A tryptophan, the only one in its chain, marks the site studied here on the purine-binding chemotaxis protein CheW from Mesoaciditogaceae. It belongs to a surface formed largely of strands, where glutamates mingle with aliphatic side chains. The binder is a nanobody of 124 residues. Every structure and outcome below is a computed prediction, untested by experiment.

Target sequence: MTVKAPEKPFEILGLIINDREYAVDIEMVELIVETPEIAKVPNSKDFLKGVMNLRGRIVPVVDTKKLTKSSGKESNPNSNIVITRIEDNEVGFLVDSVTEVMWVKPDEFDTTLKIDGSSYVKGVIMKGNRLLSFLDLAKIVKDEIDSNI

Starting nanobody: QVQLVESGGGLVQAGGSLRLSCAASERTSSIKVMGWFRQAPGKEREFVAAIKLSDGITDYADSVKGRFTISRDNNKNTISLQMNSLKPEDTAVYYCAAVKFYVERPLEPYFGHWGQGTQVTVSS

In silico complex, binder last:
């Protein structure tokens, strides 16, 4: 599937993963929580941090550092989980922090530029002096969660 | 796009009361949290109150607890801020704001939608 630049302004949530700024589509975000206790899943892939109990539902938690080409090894005691809903899949994404909600104009988004080279980055958002790599959460869920569940 | 329209601002004497209202243009459940911020001349914008539209849970800045009450109207995507025992330091432009996702704490950077503001002036 070919990633196409949006023709209209769209809304994103800014994230920090290993000192680099990323963005995700706000329409996929359901809830932001501070990282709770995560139960590890034996014999799971490295990108799966584990599962969490979200109000009685078991939600898989993806370690975003494993899926981006960002290097980094430090645990972050102030980390967040961004809970998403993507087609009936509820998935948590562990990130170092959440920054802010922003509107992005089409001319601020470049699908031909990729800072970290990850296959899950749709392009780069240029917002003033900030560069944010736009993550394709739907592709992550399709390729990594659906194929392993 | 969400459009937020505030109303109810004005001039009032200290000790008096005002009721602000904010209506959101979207009628669906996409808005999860609404709230009020205020900005006095020469100061940074500060949080006043927020309410989760699903269950009505509220949060208040310490400076307004016991004097201000935020409430929701389940039928209209509308919130209100009842402001009692007003003080001159409550003088500010009051902004309605909204978040399209749930949060444990309604931090200002999460609010992606803002009204144009309504002036509240409290004379001594």
């Amino acid at each position: 599937m070919t990633v196409k630049a949006p023709e209209k302004p769209f809304e994103i949530l800014g994230l920090i993963i290993n000192d680099r700024e990323y963005a995700v589509d706000i329409e996929m975000v359901e809830l932001i929580v501070e990282t709770p206790e995560i139960a590890k899943v034996p014999n799971s892939k490295d990108f799966l941090k584990g599962v969490m109990n979200l109000r009685g539902r078991i939600v898989p938690v993806v370690d975003t550092k494993k899926l981006t080409k960002s290097s980094g090894k430090e645990s972050n005691p102030n980390s967040n989980i961004v809970i998403t809903r993507i087609e009936d899949n509820e998935v948590g994404f562990l990130v170092d922090s959440v920054t802010e909600v922003m509107w992005v104009k089409p001319d601020e988004f470049d699908t031909t530029l990729k800072i970290d080279g990850s296959s899950y980055v749709k392009g780069v958002i240029m917002k003033g002096n900030r560069l944010l790599s736009f993550l394709d959460l739907a592709k992550i869920v399709k390729d990594e969660i659906d194929s392993n569940i | 796009q969400v459009q937020l329209v505030e109303s109810g601002g004005g001039l009032v004497q200290a000790g008096g009361s005002l009721r602000l209202s904010c209506a959101a243009s979207e009628r669906t459940s996409s808005i999860k949290v609404m709230g009020w911020f205020r900005q006095a001349p020469g100061k940074e914008r500060e949080f006043v109150a927020a309410i989760k539209l699903s269950d009505g849970i509220t949060d208040y800045a310490d400076s307004v607890k016991g004097r201000f009450t935020i409430s929701r109207d389940n039928n209209k995507n509308t919130i209100s801020l009842q402001m009692n025992s007003l003080k001159p330091e409550d003088t500010a432009v009051y902004y309605c704001a909204a978040v399209k996702f749930y949060v444990e704490r309604p931090l200002e950077p999460y609010f992606g939608h803002w009204g144009q503001g309504t002036q509240v002036t409290v004379s001594s």

Residues are numbered sequentially along each chain, not by an antibody scheme. The nanobody binds in the model mainly through CDR3, its third hypervariable loop, where all the swaps fall. Each design is compared with the parent sequence, the best one up to that point.

## Gly112 to Ala

The model suggests that swapping the binder's Gly112 to Ala leaves affinity far lower than before. The glycine only grazes the target's Glu11, Val101 and Trp103, yet with one methyl group added, no reliable complex emerges. Glycine may fit a space too tight for a side chain, or allow a backbone conformation that other residues resist.

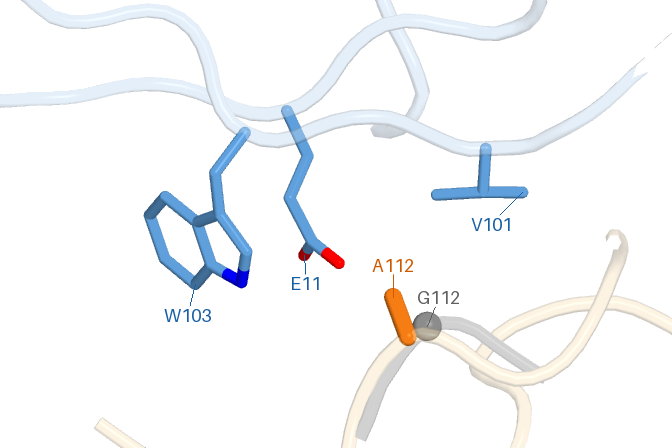
Gly112 to Ala beside the target's Glu11, Val101 and Trp103, with the old side chain gray, the new one orange and target residues blue. The close-ups each come from a single predicted structure, whose polar contacts are dashed; the text counts only contacts that most of the models share.

## Pro109 to Leu

With Pro109 to Leu in place, the binder is predicted to underperform the parent sequence. The proline rests against the target's Glu100 and shares a backbone hydrogen bond with its Val101. Leucine loses that bond and merely brushes Thr99 and Glu100, while the binder's Lys52 comes near the similarly charged target Arg55. The proline ring plausibly holds this part of the loop in shape.

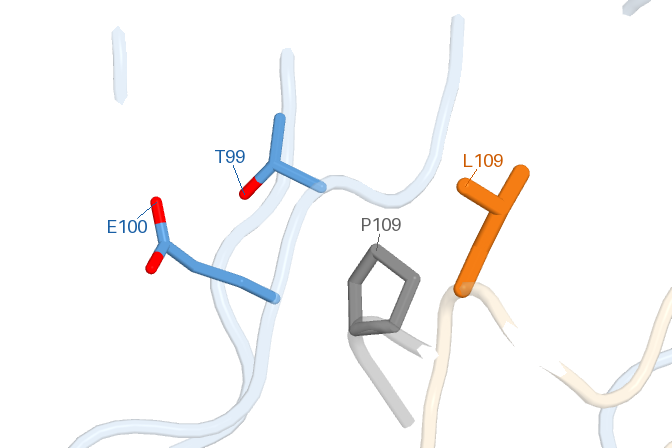
Pro109 to Leu, with the target's Thr99 and Glu100.

## Gly112 to Asp

For the binder's Gly112 to Asp, computed affinity falls sharply. The light contacts of glycine give way to a complex the model cannot settle. A carboxylate near the target's Glu11 could be repelled, but neutral alanine fails too, so limited room or backbone strain is the more economical inference.

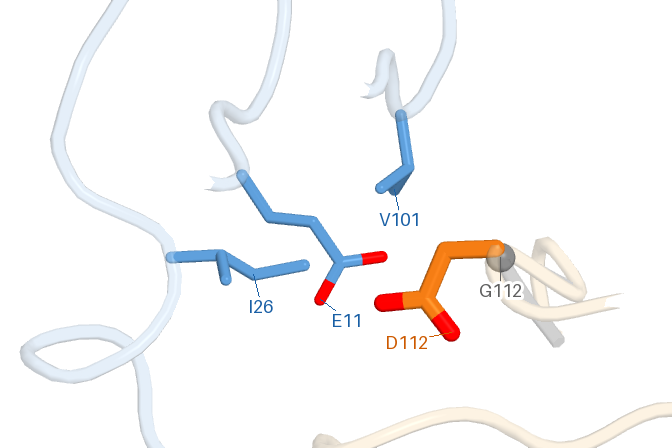
Gly112 to Asp, with the target's Glu11, Ile26 and Val101.

## Tyr102 to Asp

Swapping the binder's Tyr102 to Asp is expected to strengthen binding, and this design becomes the parent sequence. Both residues form backbone hydrogen bonds with the target's Glu30 and Ile32 and lie against Leu31. Such strand-like pairing uses the main chain, so it can survive the loss of an aromatic ring. The unchanged contacts do not explain the gain.

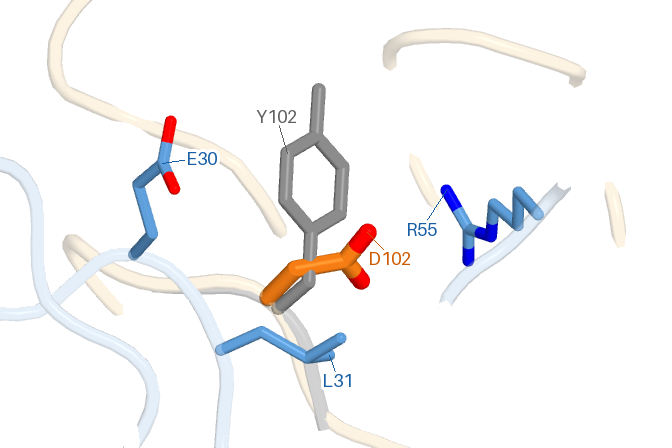
Tyr102 to Asp, with the target's Glu30, Leu31 and Arg55.

## Asp102 to Asn, Val103 to Pro, Glu104 to His

The model suggests that Asp102 to Asn, Val103 to Pro and Glu104 to His together leave the binder's affinity far lower. In the parent sequence this stretch follows the target from Glu30 to Glu34: Asp102 pairs with its backbone, Val103 skims Leu31 and Ile32, and Glu104 meets Val33 and hydrogen bonds to the backbone of Glu34. The variant has no dependable placement. Proline could distort such an extended segment, but no swap is isolated.

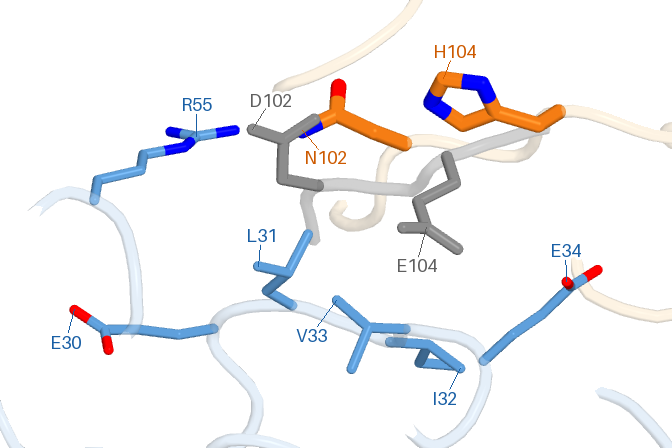
Glu104 to His and Asp102 to Asn, laid onto the earlier design's pose, with target residues Glu30 to Glu34 and Arg55.

## Phe101 to Leu, Asp102 to Asn, Gly112 to Leu

With Phe101 to Leu, Asp102 to Asn and Gly112 to Leu in place, the binder falls far short of the parent sequence in the prediction, and its position becomes uncertain. Phe101 ordinarily nestles among the target's Leu13, Ile26, Val29, Ile32 and Val101, a hydrophobic patch that leucine might fill less fully. The earlier designs suggest that losing Gly112 could suffice for this result, so little can be concluded about the other swaps.

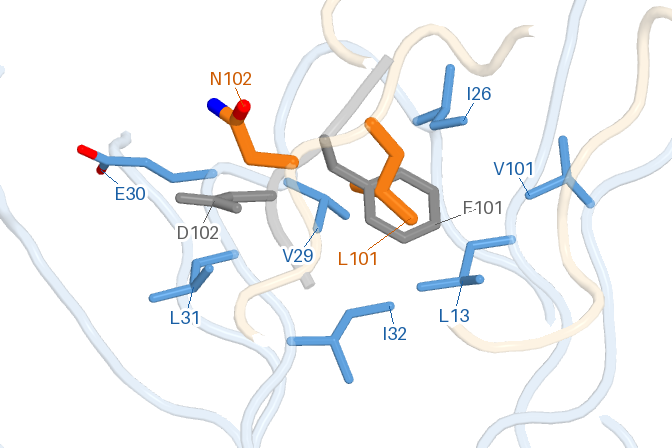
Phe101 to Leu and Asp102 to Asn, with the target's Leu13, Ile26, Val29 to Ile32 and Val101.

## Glu108 to Pro

For the binder's Glu108 to Pro, computed affinity goes down. Neither residue keeps steady contact with the target, and the one addition is a contact between the binder's Phe101 and the target's Glu30. That does not account for the decline, which may arise from the shape of the loop.

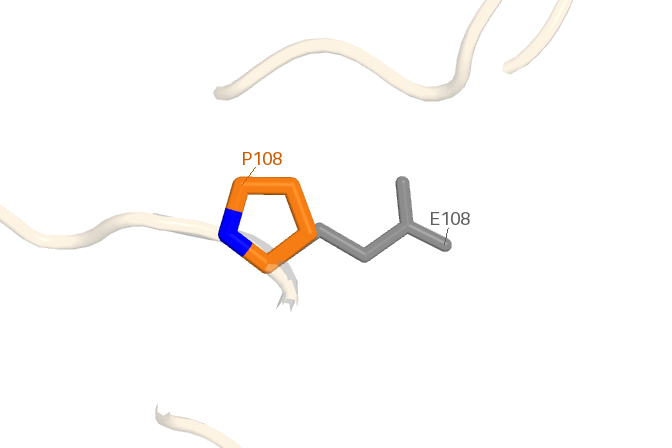
Glu108 to Pro, with no target residue close enough to be drawn.

## Val99 to Ala, Glu108 to Pro, Tyr110 to Leu

Swapping the binder's Val99 to Ala, Glu108 to Pro and Tyr110 to Leu is expected to strengthen binding, and all three pass into the new parent sequence. Positions 99 and 108 have no lasting target contact before or after. Leu110 covers the target's Ile32 and Val98 as tyrosine did, offering an aliphatic side chain to an aliphatic surface.

Elsewhere, the binder's Glu104 gains a backbone hydrogen bond with target Ile32, Lys100 settles against target Glu11, and Phe101 reaches target Glu30, while His113 leaves target Trp103. The loop appears to seat itself a little differently. No single swap earns the credit, and Pro108, unfavorable alone, is either outweighed or better suited to these neighbors.

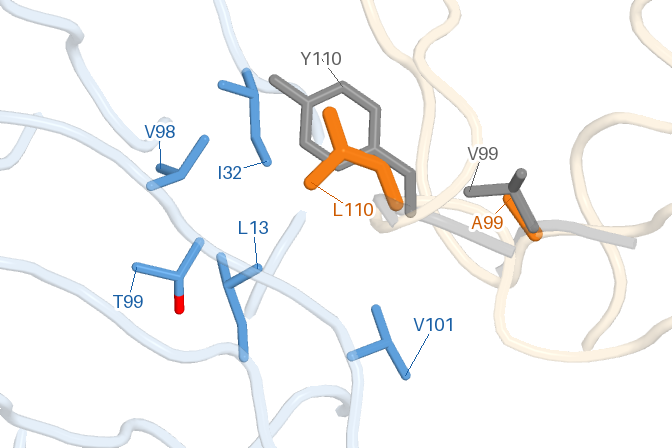
Tyr110 to Leu and Val99 to Ala, with the target's Leu13, Ile32, Val98, Thr99 and Val101.

## Phe101 to Asp

The model suggests that the binder's Phe101 to Asp leaves affinity far below that of the parent sequence. The ring contacts the target's Ile26, Val29, Glu30, Ile32 and Val101, whereas the aspartate design finds no credible pose. A short, charged side chain would leave much of this greasy patch uncovered and be costly to strip of water.

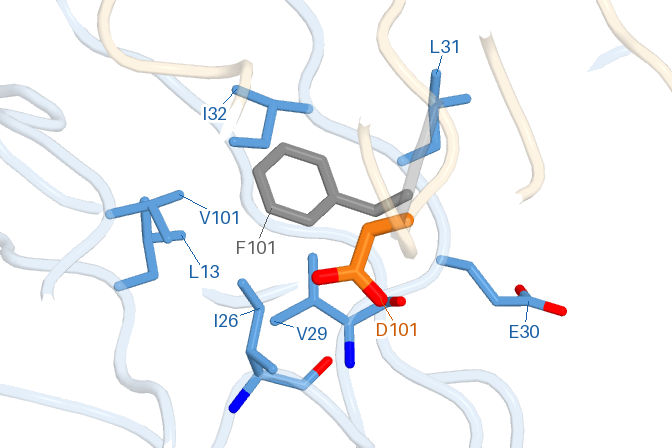
Phe101 to Asp, laid onto the earlier design's pose, with the target's Leu13, Ile26, Val29 to Ile32 and Val101.

## Phe101 to Arg, Pro109 to Tyr, His113 to Ile

With Phe101 to Arg, Pro109 to Tyr and His113 to Ile in place, the binder is predicted to trail the parent sequence badly. The swaps alter the ring in the hydrophobic patch, the proline beside the target's Glu100, and the histidine that hydrogen bonds to its Glu11. No trustworthy complex remains. Arginine seems ill suited to the patch, though the blame cannot be apportioned.

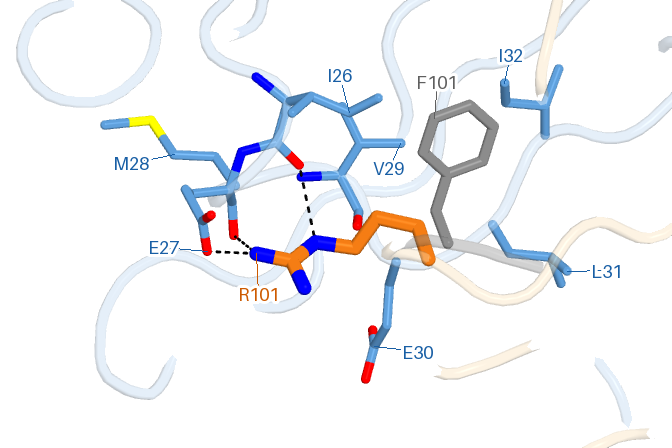
Phe101 to Arg, with target residues Ile26 to Ile32.

## Phe101 to Lys

For the binder's Phe101 to Lys, computed affinity drops steeply, and the model cannot place the nanobody with assurance. Lysine offers a hydrocarbon stem and a charge opposite to the target's nearby Glu30, but these do not replace the ring. Since both charges fail here, the patch seems to need a well-fitted nonpolar group.

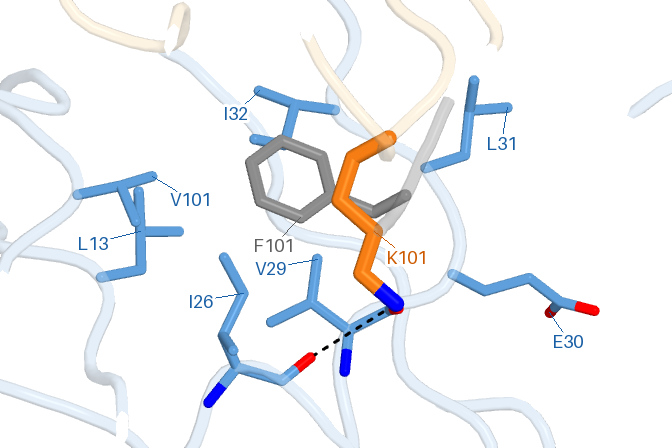
Phe101 to Lys, with the target's Leu13, Ile26, Val29 to Ile32 and Val101.

## Phe101 to Leu, Glu104 to Gln, Arg105 to Tyr

Swapping the binder's Phe101 to Leu, Glu104 to Gln and Arg105 to Tyr is expected to weaken binding greatly, leaving no well-defined complex. In the parent sequence, Glu104 runs along the target's Ile32 to Glu34, close to the like charge of Glu34, and Arg105 forms a salt bridge with that same glutamate. Glutamine would ease the repulsion, but the design also surrenders the bridge and the phenyl ring. Leucine at 101 is again not judged alone.

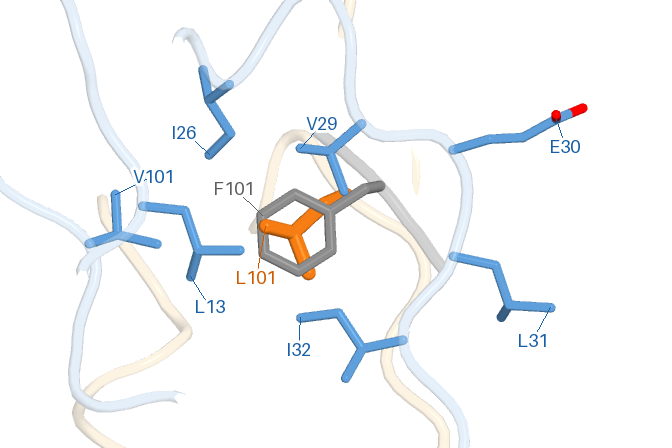
Phe101 to Leu, with the target's Leu13, Ile26, Val29 to Ile32 and Val101.

## Arg105 to Tyr

The model suggests that the binder's Arg105 to Tyr, by itself, leaves affinity lower than before. Tyrosine leans on the target's Glu34 but cannot make a salt bridge, and the binder's Leu110 slips away from target Val98. A positive charge probably suits this spot, where glutamates from both chains approach. The milder decline implies that the other swaps contribute to the previous design's collapse.

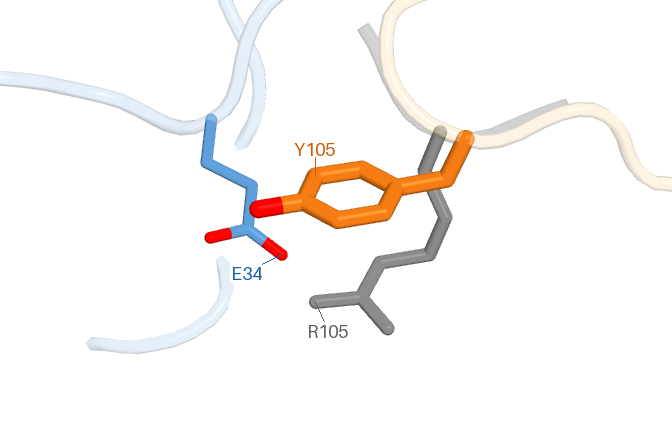
Arg105 to Tyr, with the target's Glu34.

## Phe101 to Trp

With Phe101 to Trp in place, the binder is modelled to perform far worse than the parent sequence. The fit of phenylalanine among the target's Ile26, Val29, Ile32 and Val101 is replaced by no convincing arrangement. Aromatic character is thus not enough, and the larger indole may exceed the available space.

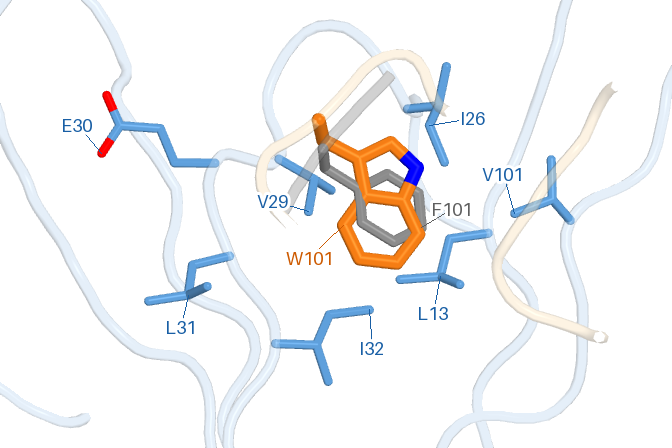
Phe101 to Trp, with the target's Leu13, Ile26, Val29 to Ile32 and Val101.

## Lys100 to Leu, Asp102 to Met, Leu110 to Pro

For the binder's Lys100 to Leu, Asp102 to Met and Leu110 to Pro together, computed affinity plunges and the pose is unresolved. Leucine cannot keep the salt bridge from Lys100 to the target's Glu11. Methionine replaces the residue paired with target Glu30 and Ile32, and proline may both bend the loop and cover less of target Ile32 and Val98. Any of these could be responsible.

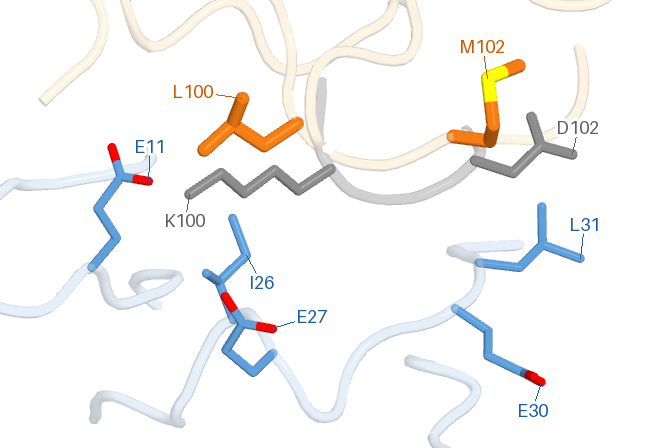
Asp102 to Met and Lys100 to Leu, with the target's Glu11, Ile26, Glu27, Glu30 and Leu31.

## His113 to Leu

Swapping the binder's His113 to Leu is expected to leave binding about the same, and the parent sequence is retained. Histidine hydrogen bonds to the target's Glu11, while leucine makes no persistent contact. The bond seems dispensable, perhaps because the binder's Lys100 also engages that glutamate.

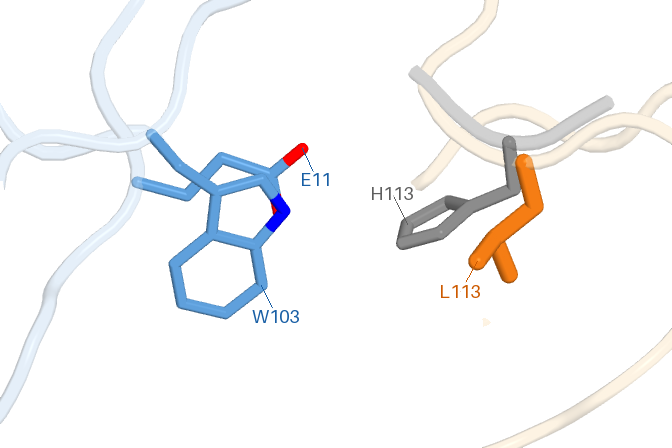
His113 to Leu, with the target's Glu11 and Trp103.

## Pro109 to Tyr

The model suggests that the binder's Pro109 to Tyr leaves affinity far lower than before. Tyrosine keeps the backbone hydrogen bond with the target's Val101 and lies against both Thr99 and Glu100, but the binder's Leu110 loses target Val98. These contacts hardly explain so large a fall. As with leucine, losing the constraint of proline may cost more than a bigger side chain returns.

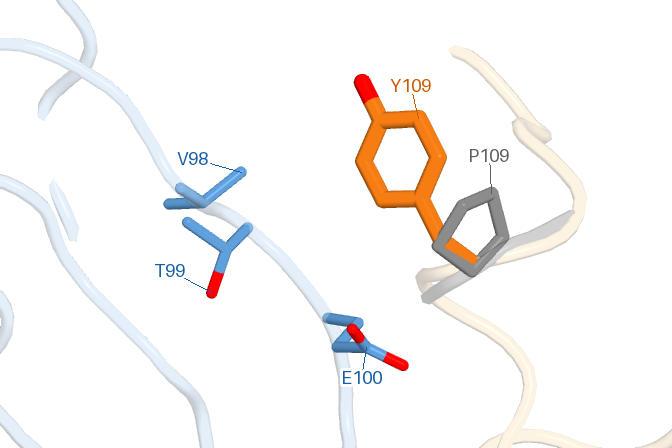
Pro109 to Tyr, with the target's Val98, Thr99 and Glu100.

## What CheW asks of a binder

The best design carries Val99 to Ala, Tyr102 to Asp, Glu108 to Pro and Tyr110 to Leu. Its predicted binding is far better than that of the starting nanobody, with moderate confidence in the interface.

Final nanobody: QVQLVESGGGLVQAGGSLRLSCAASERTSSIKVMGWFRQAPGKEREFVAAIKLSDGITDYADSVKGRFTISRDNNKNTISLQMNSLKPEDTAVYYCAAAKFDVERPLPPLFGHWGQGTQVTVSS

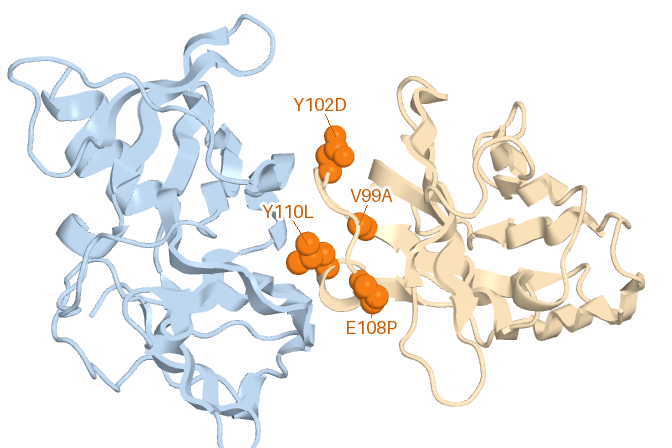
The final complex, with the target pale blue, the binder pale orange and side chains that differ from the start as orange spheres.

The predictions favor a loop that seats Phe101 in the target's hydrophobic patch around Ile26, Val29, Ile32 and Val101, and pairs its backbone with the target through binder positions 102, 104 and 109. Aspartate is preferred to tyrosine at 102, and Leu110 suits the target's Ile32 and Val98, at least alongside Ala99 and Pro108. Positive side chains meet the flanking acids: the binder's Arg105 at target Glu34, and its Lys100 at target Glu11, although the lysine is never tested alone. The binder's His113 can give way to leucine, and its framework Gln1 touches the target's Trp103 but remains untested.

The predictions argue against a charge or a larger ring at binder position 101, against trading Pro109 for a bulky residue, and against adding a side chain at Gly112.